# Editing a minibinder against a DUF1353 protein

The target is a DUF1353 domain-containing protein from Lentisphaerota.

Target sequence: MKIDVHKEDDRGNVYTLLEPLEYMGLTIPAGFESDGASVPRFFWQLVFPPGDSKALHAAFVHDYIYRTHPAGWTRADADKAFRELLIAGGIPARRANLAYYGVRWFGGGSWKEGKK

Starting binder: SIESLLDEMEDIADSPDDSPEAAERMLDIFEEMVREYAEEVEGADDDDEYDEVLDKKMGKVNPKLEKLFEKFAEKYNKKKKKQ

Predicted starting complex, target first:
């Protein structure tokens, strides 16, 4: 996975996908930007170390699913994939579970905004 | 009770404590709330109905919970920026 990282004046770190990313039948296009909007802000501040790449794969997939509502994917599916990708990326299981519960508990607003 | 958990979070967020131990306590409290509301948190299928059920059961808790986490996180991250 190749990515570019920018700090934006108005929203902290923004990650841009440099080549397509495949996940479970999804193709996330190159140029897709993830700023973690589908994840509660306090997780970027408390649970995930700044600049740590371990959560990036999970963040891209979660943001993509929340924004695009791909056929066959529910919000619950996206949140479970988020936890699994965090663990696979090296995030300790307790922190991955906290992130999962965070998006289960708080993610409904972002989900609705994506599909409108 | 949810009220006593929120009271503890508020005490931590309003205090000068910005330590890693305080951050872990905030997260421990959230885990306890998740345990109290496990069925609602896990939900069945995702749709507007699930969010409405959670909102009705949680009432004012979710906005307060989010604000307390954000307040603590700002304090915690400002300490790190000084380094």
């Amino acid at each position: 996975m190749k990515i570019d990282v920018h700090k934006e004046d108005d929203r902290g770190n923004v990650y841009t996908l440099l080549e397509p990313l495949e996940y479970m039948g999804l193709t996330i296009p190159a140029g897709f930007e993830s700023d973690g909007a589908s994840v509660p802000r306090f997780f970027w501040q408390l649970v995930f170390p700044p600049g740590d790449s371990k959560a990036l794969h999970a963040a891209f997939v979660h943001d993509y699913i929340y924004r695009t509502h791909p056929a066959g994917w529910t919000r619950a599916d996206a949140d479970k994939a988020f936890r699994e990708l965090l663990i696979a990326g090296g995030i300790p299981a307790r922190r991955a579970n906290l992130a999962y519960y965070g998006v289960r508990w708080f993610g409904g607003g972002s989900w609705k905004e994506g599909k409108k | 009770s949810i009220e006593s958990l929120l009271d503890e979070m508020e005490d931590i967020a309003d205090s000068p404590d910005d330590s890693p131990e305080a951050a872990e306590r905030m997260l421990d409290i959230f885990e306890e709330m998740v345990r109290e509301y496990a069925e609602e948190v896990e939900g069945a299928d995702d749709d507007d109905e699930y969010d409405e059920v959670l909102d009705k059961k949680m009432g004012k808790v979710n906005p307060k919970l989010e604000k307390l986490f954000e307040k603590f996180a700002e304090k915690y991250n400002k300490k790190k920026k000084k380094q």

All structures and binding outcomes here are computed predictions, and none has been measured.

## Round 1: D28S + A73L

D28S + A73L leaves predicted binding about the same, so the starting design remains the parent sequence. On the binder's second helix, S28 replaces a salt bridge to the target's R94 with a hydrogen bond. On its third helix, L73 lies against the target's F42, Q45 and L46, just as alanine does. The larger side chain finds no new partner.

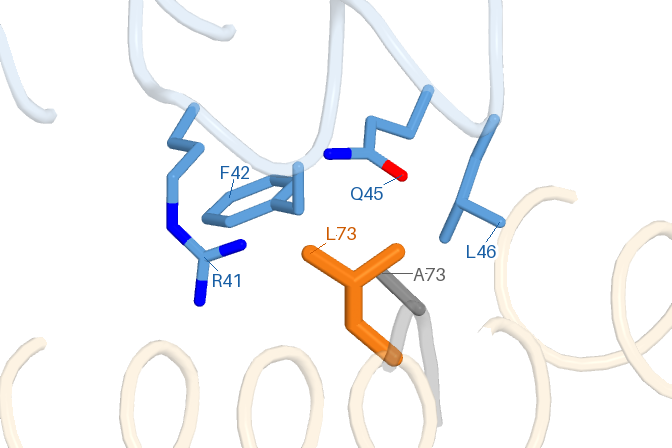
A73L beside the target's R41, F42, Q45 and L46, with the old side chain in gray, the new one in orange and target residues in blue. The close-ups each come from a single predicted structure, whose polar contacts are dashed; a bond that most other predictions lack is treated as absent in the text.

## Round 2: A23V + N62L

A23V + N62L is predicted to stabilize the complex. On helix 2, V23 reaches the target's L46, where alanine has no lasting contact. On helix 3, N62 touches the target's F106, while L62 covers both F106 and W105. Leucine plausibly suits these aromatic rings better than a polar amide does, though this round cannot separate the two edits. Both enter the parent sequence.

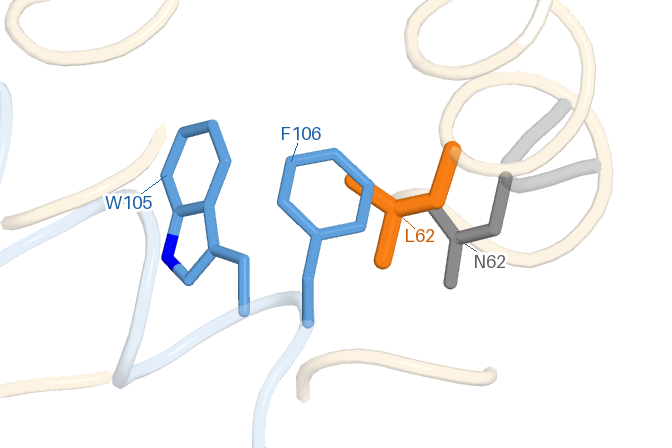
N62L with the target's W105 and F106.

## Round 3: E24G + L62D

E24G + L62D brings a large predicted loss, and neither edit is kept. Glycine on helix 2 gives up the salt bridges from the binder's E24 to the target's R94 and R95. D62 only grazes the target's W105 and F106. A carboxylate is costly to strip of water and gets little back from a hydrophobic surface, so either edit could be responsible.

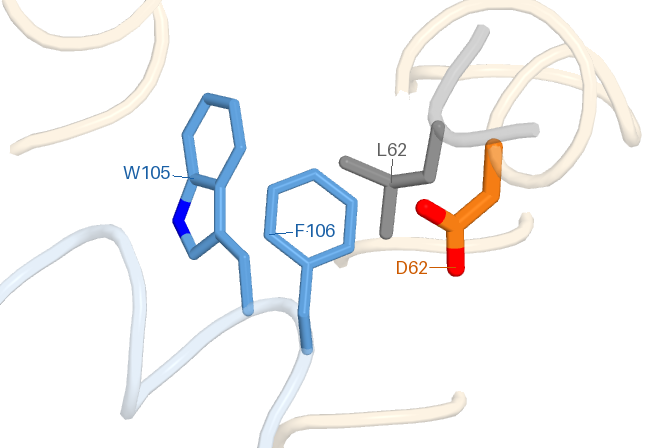
L62D next to the target's W105 and F106.

## Round 4: D47E + A73V

With D47E + A73V, the prediction hardly moves and the parent sequence stands. The binder's D47, on helix 3, forms a salt bridge with the target's R104 and hydrogen bonds to the backbone at R75 and A76. Glutamate keeps the R104 and A76 links and pairs with the charge of R75, so either acid seems to serve. V73 touches the same target residues as alanine.

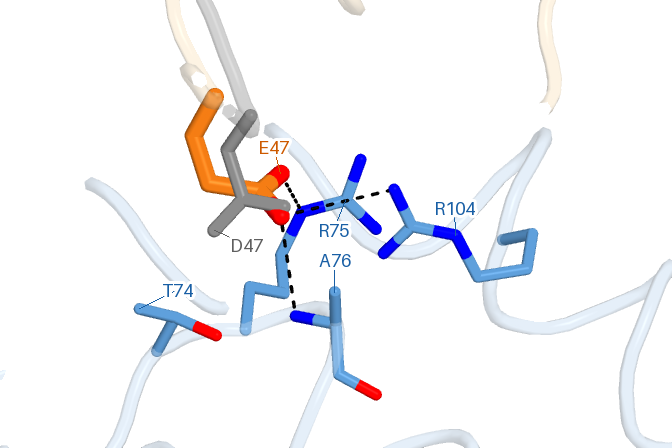
D47E among the target's T74, R75, A76 and R104.

## Round 5: Y37V + A73G

Y37V + A73G gives a predicted gain, and both edits are carried forward. V37, on helix 2, still rests on the target's W105 despite being smaller than tyrosine. G73 leaves the target's F42 and only brushes Q45 and L46, while the binder's K80 picks up the target's P50. These contacts do not readily explain the gain, but bulk at position 73 appears unnecessary.

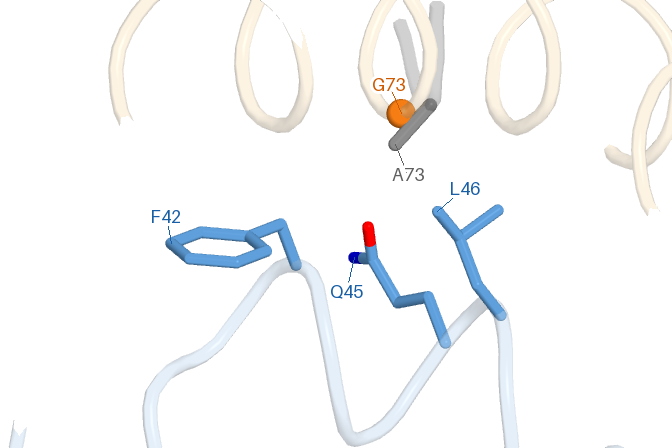
A73G facing the target's F42, Q45 and L46.

## Round 6: E24I + D47L

E24I + D47L is predicted to destabilize the complex, so the parent sequence stays. I24 loses the salt bridges to the target's R94 and R95. L47 sits against the target's A76, but its side chain cannot accept hydrogen bonds or pair with R104. The binder's D51 picks up R104, apparently without making up for the removal of two acids facing arginines.

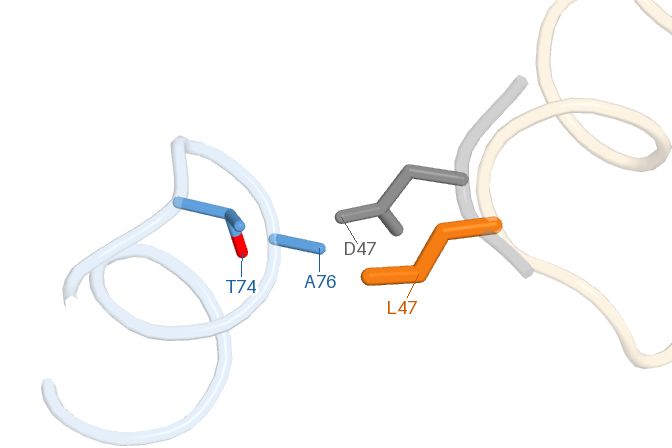
D47L near the target's T74 and A76, with the old binder laid onto the new pose.

## Round 7: K60D + N77K

K60D + N77K makes no appreciable difference to predicted binding and is set aside. Both positions lie on helix 3. Position 60 has no stable contact with the target with either charge. N77 only skims the target's Q45, and lysine does little more, skimming Q45 and D10.

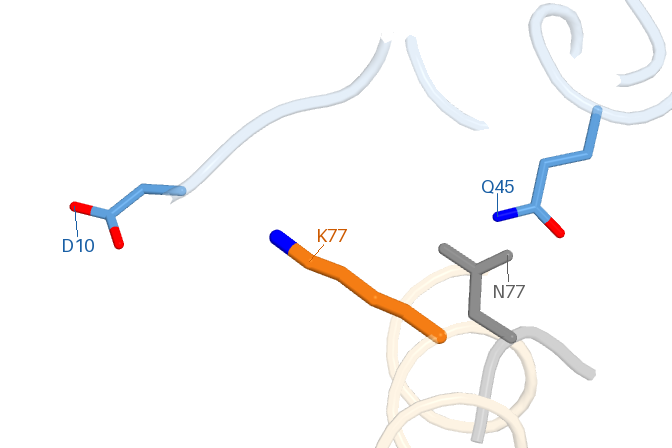
N77K with the target's D10 and Q45.

## Round 8: D28S + Y50K

D28S + Y50K comes out as a predicted loss and is dropped. The binder's Y50, on helix 3, lies against the target's R104 and W105 and hydrogen bonds to W105. Lysine gives this up and brings a positive charge close to the target's R75. S28 again trades its salt bridge to the target's R94 for a hydrogen bond. That trade was tolerated in round 1, albeit in a different background, making Y50K the likelier cause.

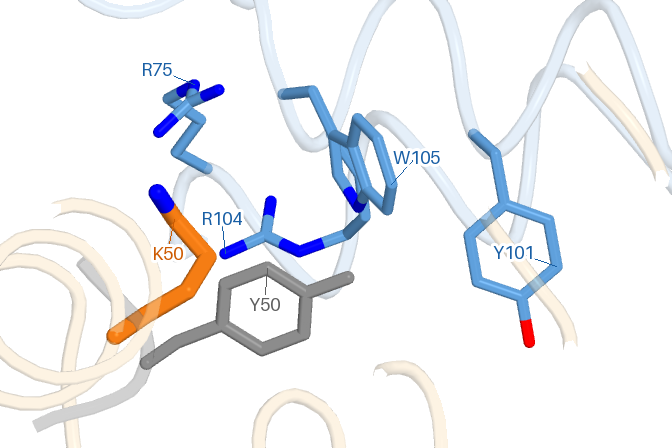
Y50K amid the target's R75, Y101, R104 and W105.

## Round 9: E24D + Y50V

For E24D + Y50V, the result is a predicted loss, and the parent sequence is unchanged. The shorter D24 still pairs with the target's R95 but no longer with R94. V50 touches the target's R104 but loses W105, and the nearby binder residue D47 loses its salt bridge to R104. Valine adds no repelling charge, so the missing tyrosine may itself matter, although E24D could share the blame.

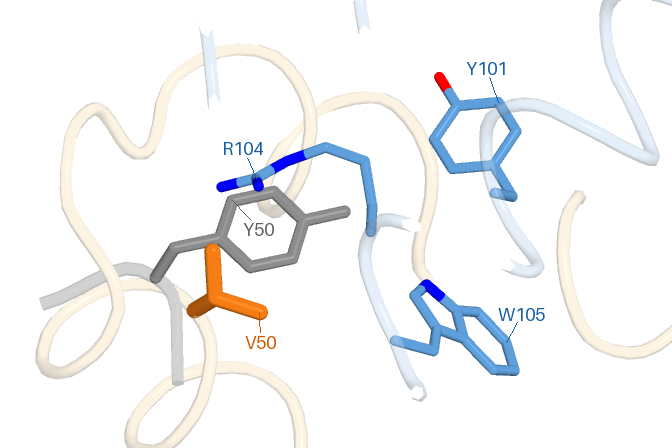
Y50V beside the target's Y101, R104 and W105.

## Round 10: A38E + K80R

A38E + K80R is roughly neutral in the prediction and is not adopted. On helix 2, E38 packs against and hydrogen bonds to the target's Y101, which alanine scarcely reaches. However, the binder's E42 loses its own hydrogen bond to Y101, and its D47 lets go of the target's R104. On helix 3, R80 drops lysine's contact with the target's P50. The new and lost contacts may simply offset each other.

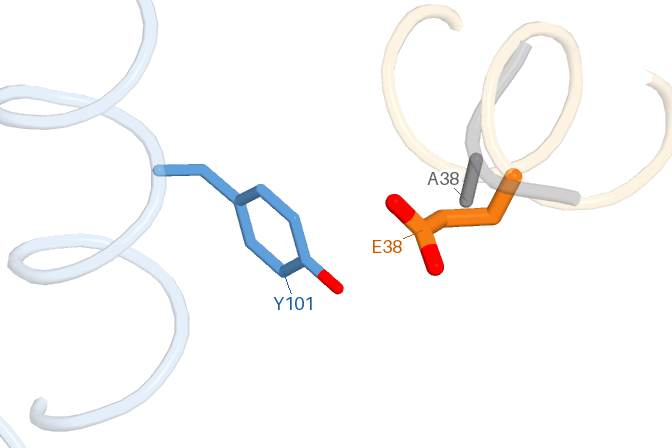
A38E and the target's Y101.

## Round 11: E24Q + F69L

E24Q + F69L yields neither a predicted gain nor a loss, so the parent sequence holds. Q24 gives up its salt bridges but hydrogen bonds to the target's R95, hinting that a long polar side chain can stand in for glutamate. On helix 3, F69 touches the target's F42, F43 and L46, whereas leucine touches only F42. An aromatic ring seems dispensable here.

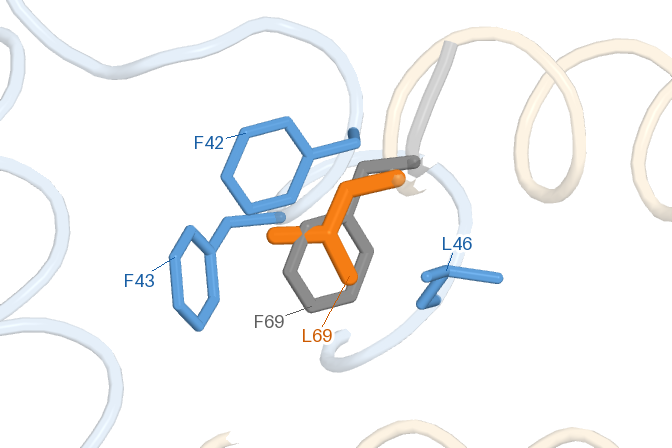
F69L against the target's F42, F43 and L46.

## Round 12: E42V + D47I

The pair E42V + D47I is predicted to destabilize the complex and is discarded. V42, on helix 2, cannot make glutamate's hydrogen bond to the target's Y101. I47 leans on the target's K80 in place of aspartate's links to R75, A76 and R104. Both hydrophobic replacements at position 47 have now accompanied a loss, which suggests a preference for an acid, though neither was tried alone.

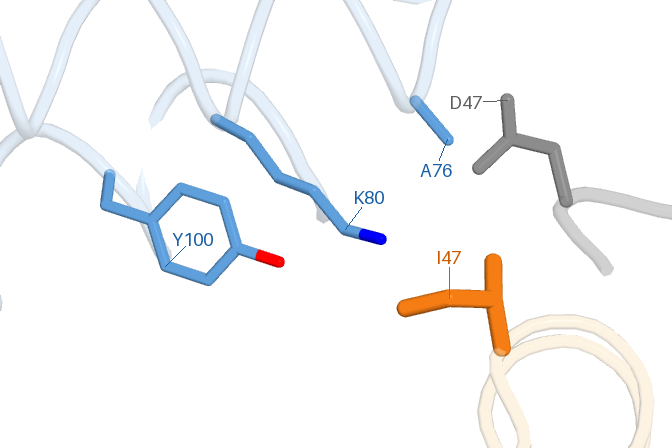
D47I near the target's A76, K80 and Y100, with the old binder laid onto the new pose.

## Round 13: V23A + E36Q

V23A + E36Q leaves the prediction essentially level, and the parent sequence keeps its valine. By now the binder's V23 only grazes the target's L46, as does alanine. Position 36, also on helix 2, stays clear of the target with either side chain. Since undoing A23V costs little here, N62L probably supplied more of the predicted gain in round 2.

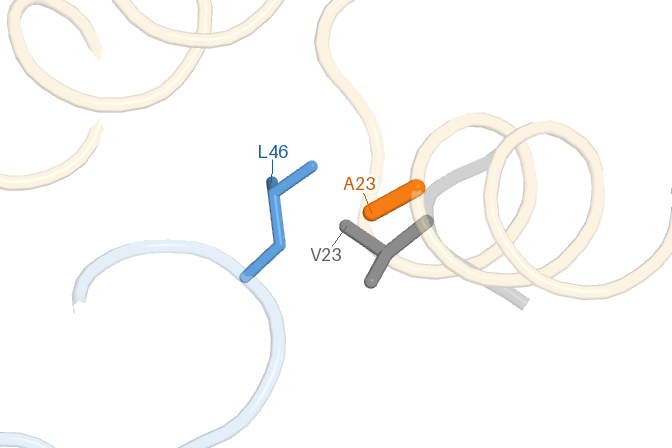
V23A next to the target's L46.

## Round 14: A38L + F69E

A38L + F69E is predicted to destabilize the complex severely, and both edits are rejected. L38 makes fuller contact with the target's Y101 than alanine does. E69 leaves the target's F43 and L46, settling against P40, R41 and F42 and hydrogen bonding to the backbone of R41. The whole binder shifts, and its F30 loses the target's L98. A charge in a hydrophobic patch is a plausible cause, though A38L may contribute.

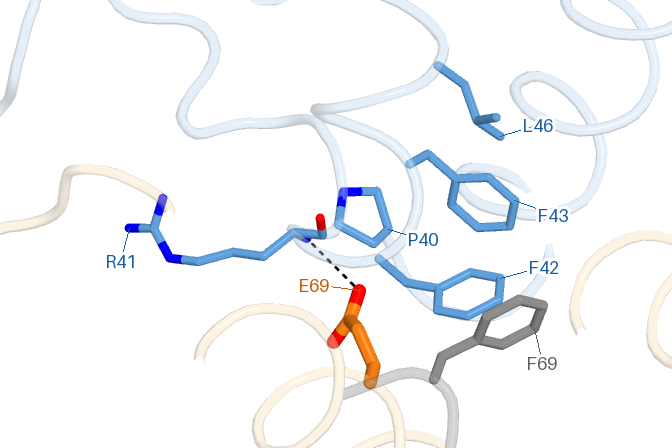
F69E with the target's P40, R41, F42, F43 and L46.

## Round 15: E66R + F69M

From E66R + F69M comes a predicted gain, and both edits join the parent sequence. On helix 3, E66 lies against the target's F42 and F106. Arginine leaves F42 but stays on F106 and hydrogen bonds to its backbone, which a glutamate side chain is poorly equipped to do at a carbonyl. M69 keeps a hydrophobic contact with the target's F42, and the binder's L65 gains contact with W105. The new hydrogen bond may help, but neither edit is isolated.

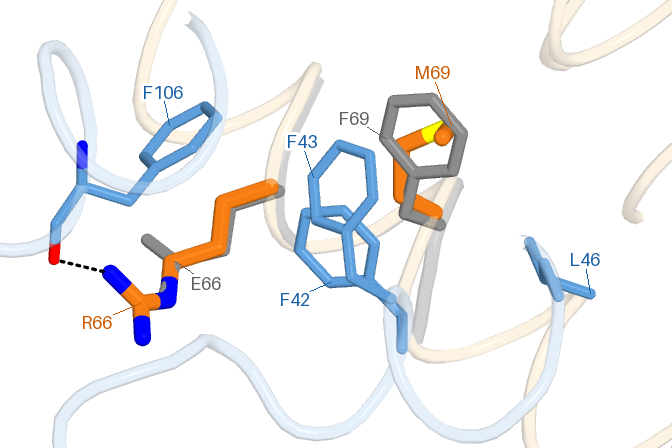
E66R + F69M beside the target's F42, F43, L46 and F106.

## Round 16: N77K + K80R

N77K + K80R has little predicted effect and is not retained. In this parent sequence, N77 rests on the target's Q45, while lysine instead comes near the like charge of the target's R41. The binder's R80 reaches the target's P50, which K80 no longer does. These changes near the end of helix 3 may cancel, or may both be too peripheral to matter.

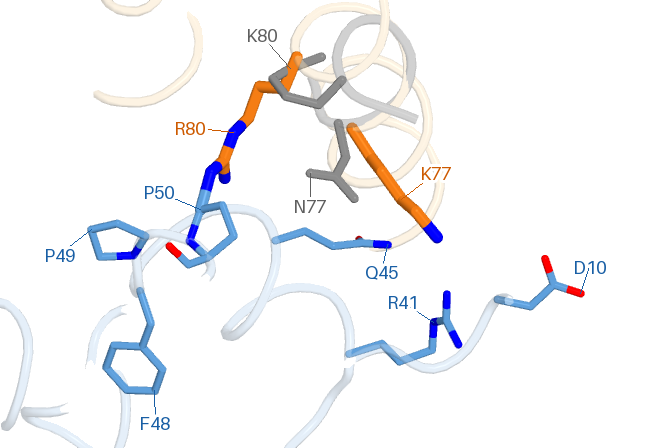
N77K + K80R near the target's D10, R41, Q45, F48, P49 and P50.

## Round 17: L65I + Y76V

L65I + Y76V produces a predicted loss, leaving the parent sequence as it is. On helix 3, L65 spans the target's W105 and F106, but isoleucine reaches only F106. V76 still touches the target's L46, with a smaller side chain than tyrosine. Both new residues branch close to the backbone, which shortens their reach and suits a helix less well than leucine's shape. Poorer packing is a reasonable guess.

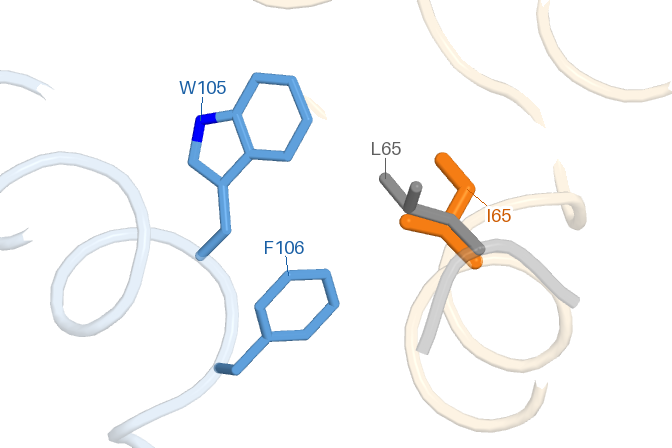
L65I with the target's W105 and F106.

## Round 18: E36L + N77K

With E36L + N77K, predicted binding stays about where it was, and neither edit is kept. Leucine at binder position 36 finds no partner on the target, just as glutamate and glutamine find none. K77 has only a glancing contact with the target's Q45, where asparagine sits more snugly. Every pairing that includes N77K has been close to neutral.

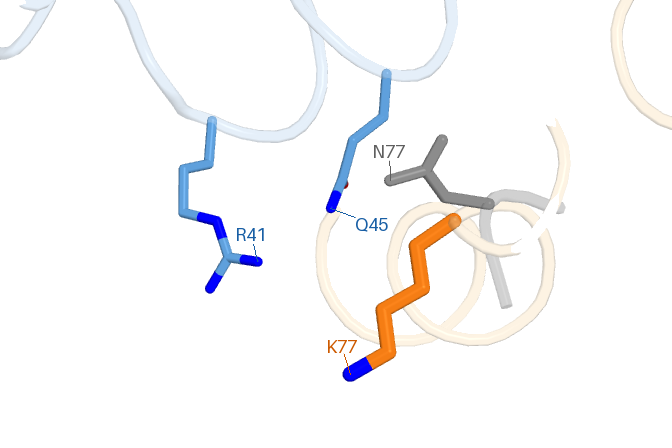
N77K beside the target's R41 and Q45.

## Round 19: Y50W + F72L

Y50W + F72L leads to a large predicted loss and is not carried forward. W50 lies on the target's Y101 and R104, giving up tyrosine's packing and hydrogen bond with W105. On helix 3, L72 touches the target's F42 instead of L46. The binder shifts, breaking its E24 from the target's R95 and its L27 from L98. An aromatic ring alone may not be enough at position 50, though F72L could also drive the shift.

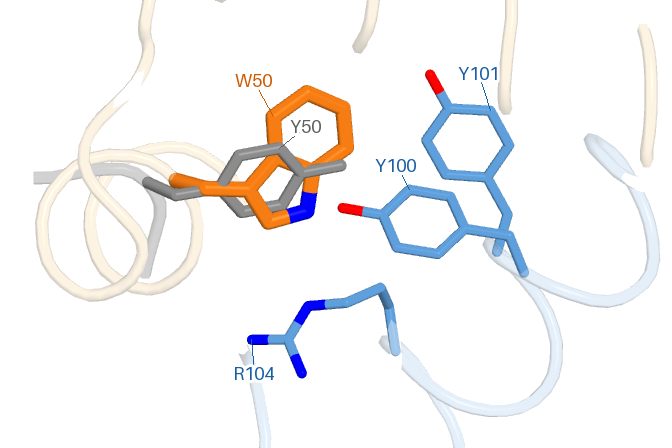
Y50W near the target's Y100, Y101 and R104, with the old binder laid onto the new pose.

## The best design

The best design is the parent sequence from round 15, carrying A23V + Y37V + N62L + E66R + F69M + A73G. It shows a large predicted gain over the start, and its interface is modelled with confidence.

Final binder: SIESLLDEMEDIADSPDDSPEAVERMLDIFEEMVREVAEEVEGADDDDEYDEVLDKKMGKVLPKLRKLMEKFGEKYNKKKKKQ

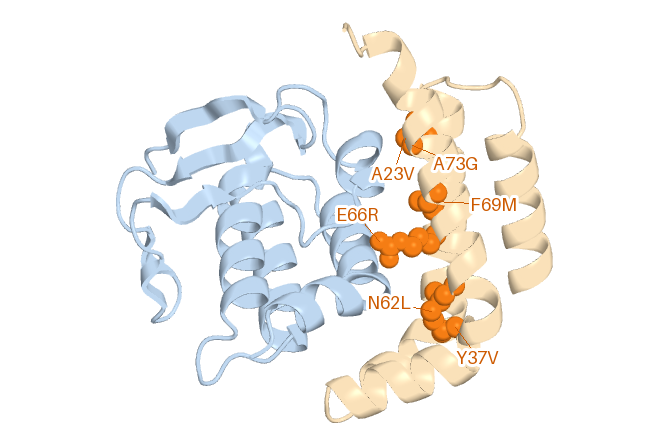
The whole final complex, with the target in pale blue, the binder in pale orange and side chains that differ from the start as orange spheres.

## What this target wants

The predictions favor hydrophobic cover for the target's L98, Y101, W105 and F106. The binder supplies it with L27, F30, V34 and V37 on helix 2, and L54, M58, L62 and L65 on helix 3. Leucine is the best-supported choice at 62 and 65, and R66 adds a hydrogen bond to the backbone of the target's F106. At the target's F42 and L46, the favored arrangement is methionine at binder position 69, with F72 and Y76 retained and no need for bulk at 73.

Around these patches, the predictions favor acids facing the target's arginines. The binder's E24, D28 and E31 meet R94 and R95, while its D47 and D51 meet R104 and R75. Glutamine appears tolerable at 24, serine at 28 and glutamate at 47. Tyrosine is preferred at binder position 50, where it packs against and hydrogen bonds to the target's W105.

The predictions argue against acids at binder positions 62 and 69, hydrophobic residues at 47, short or nonpolar residues at 24, and lysine, valine or tryptophan at 50. The changes tried at 36, 60, 77 and 80 make little predicted difference. Because every edit came with a partner, each preference for a single position remains an inference.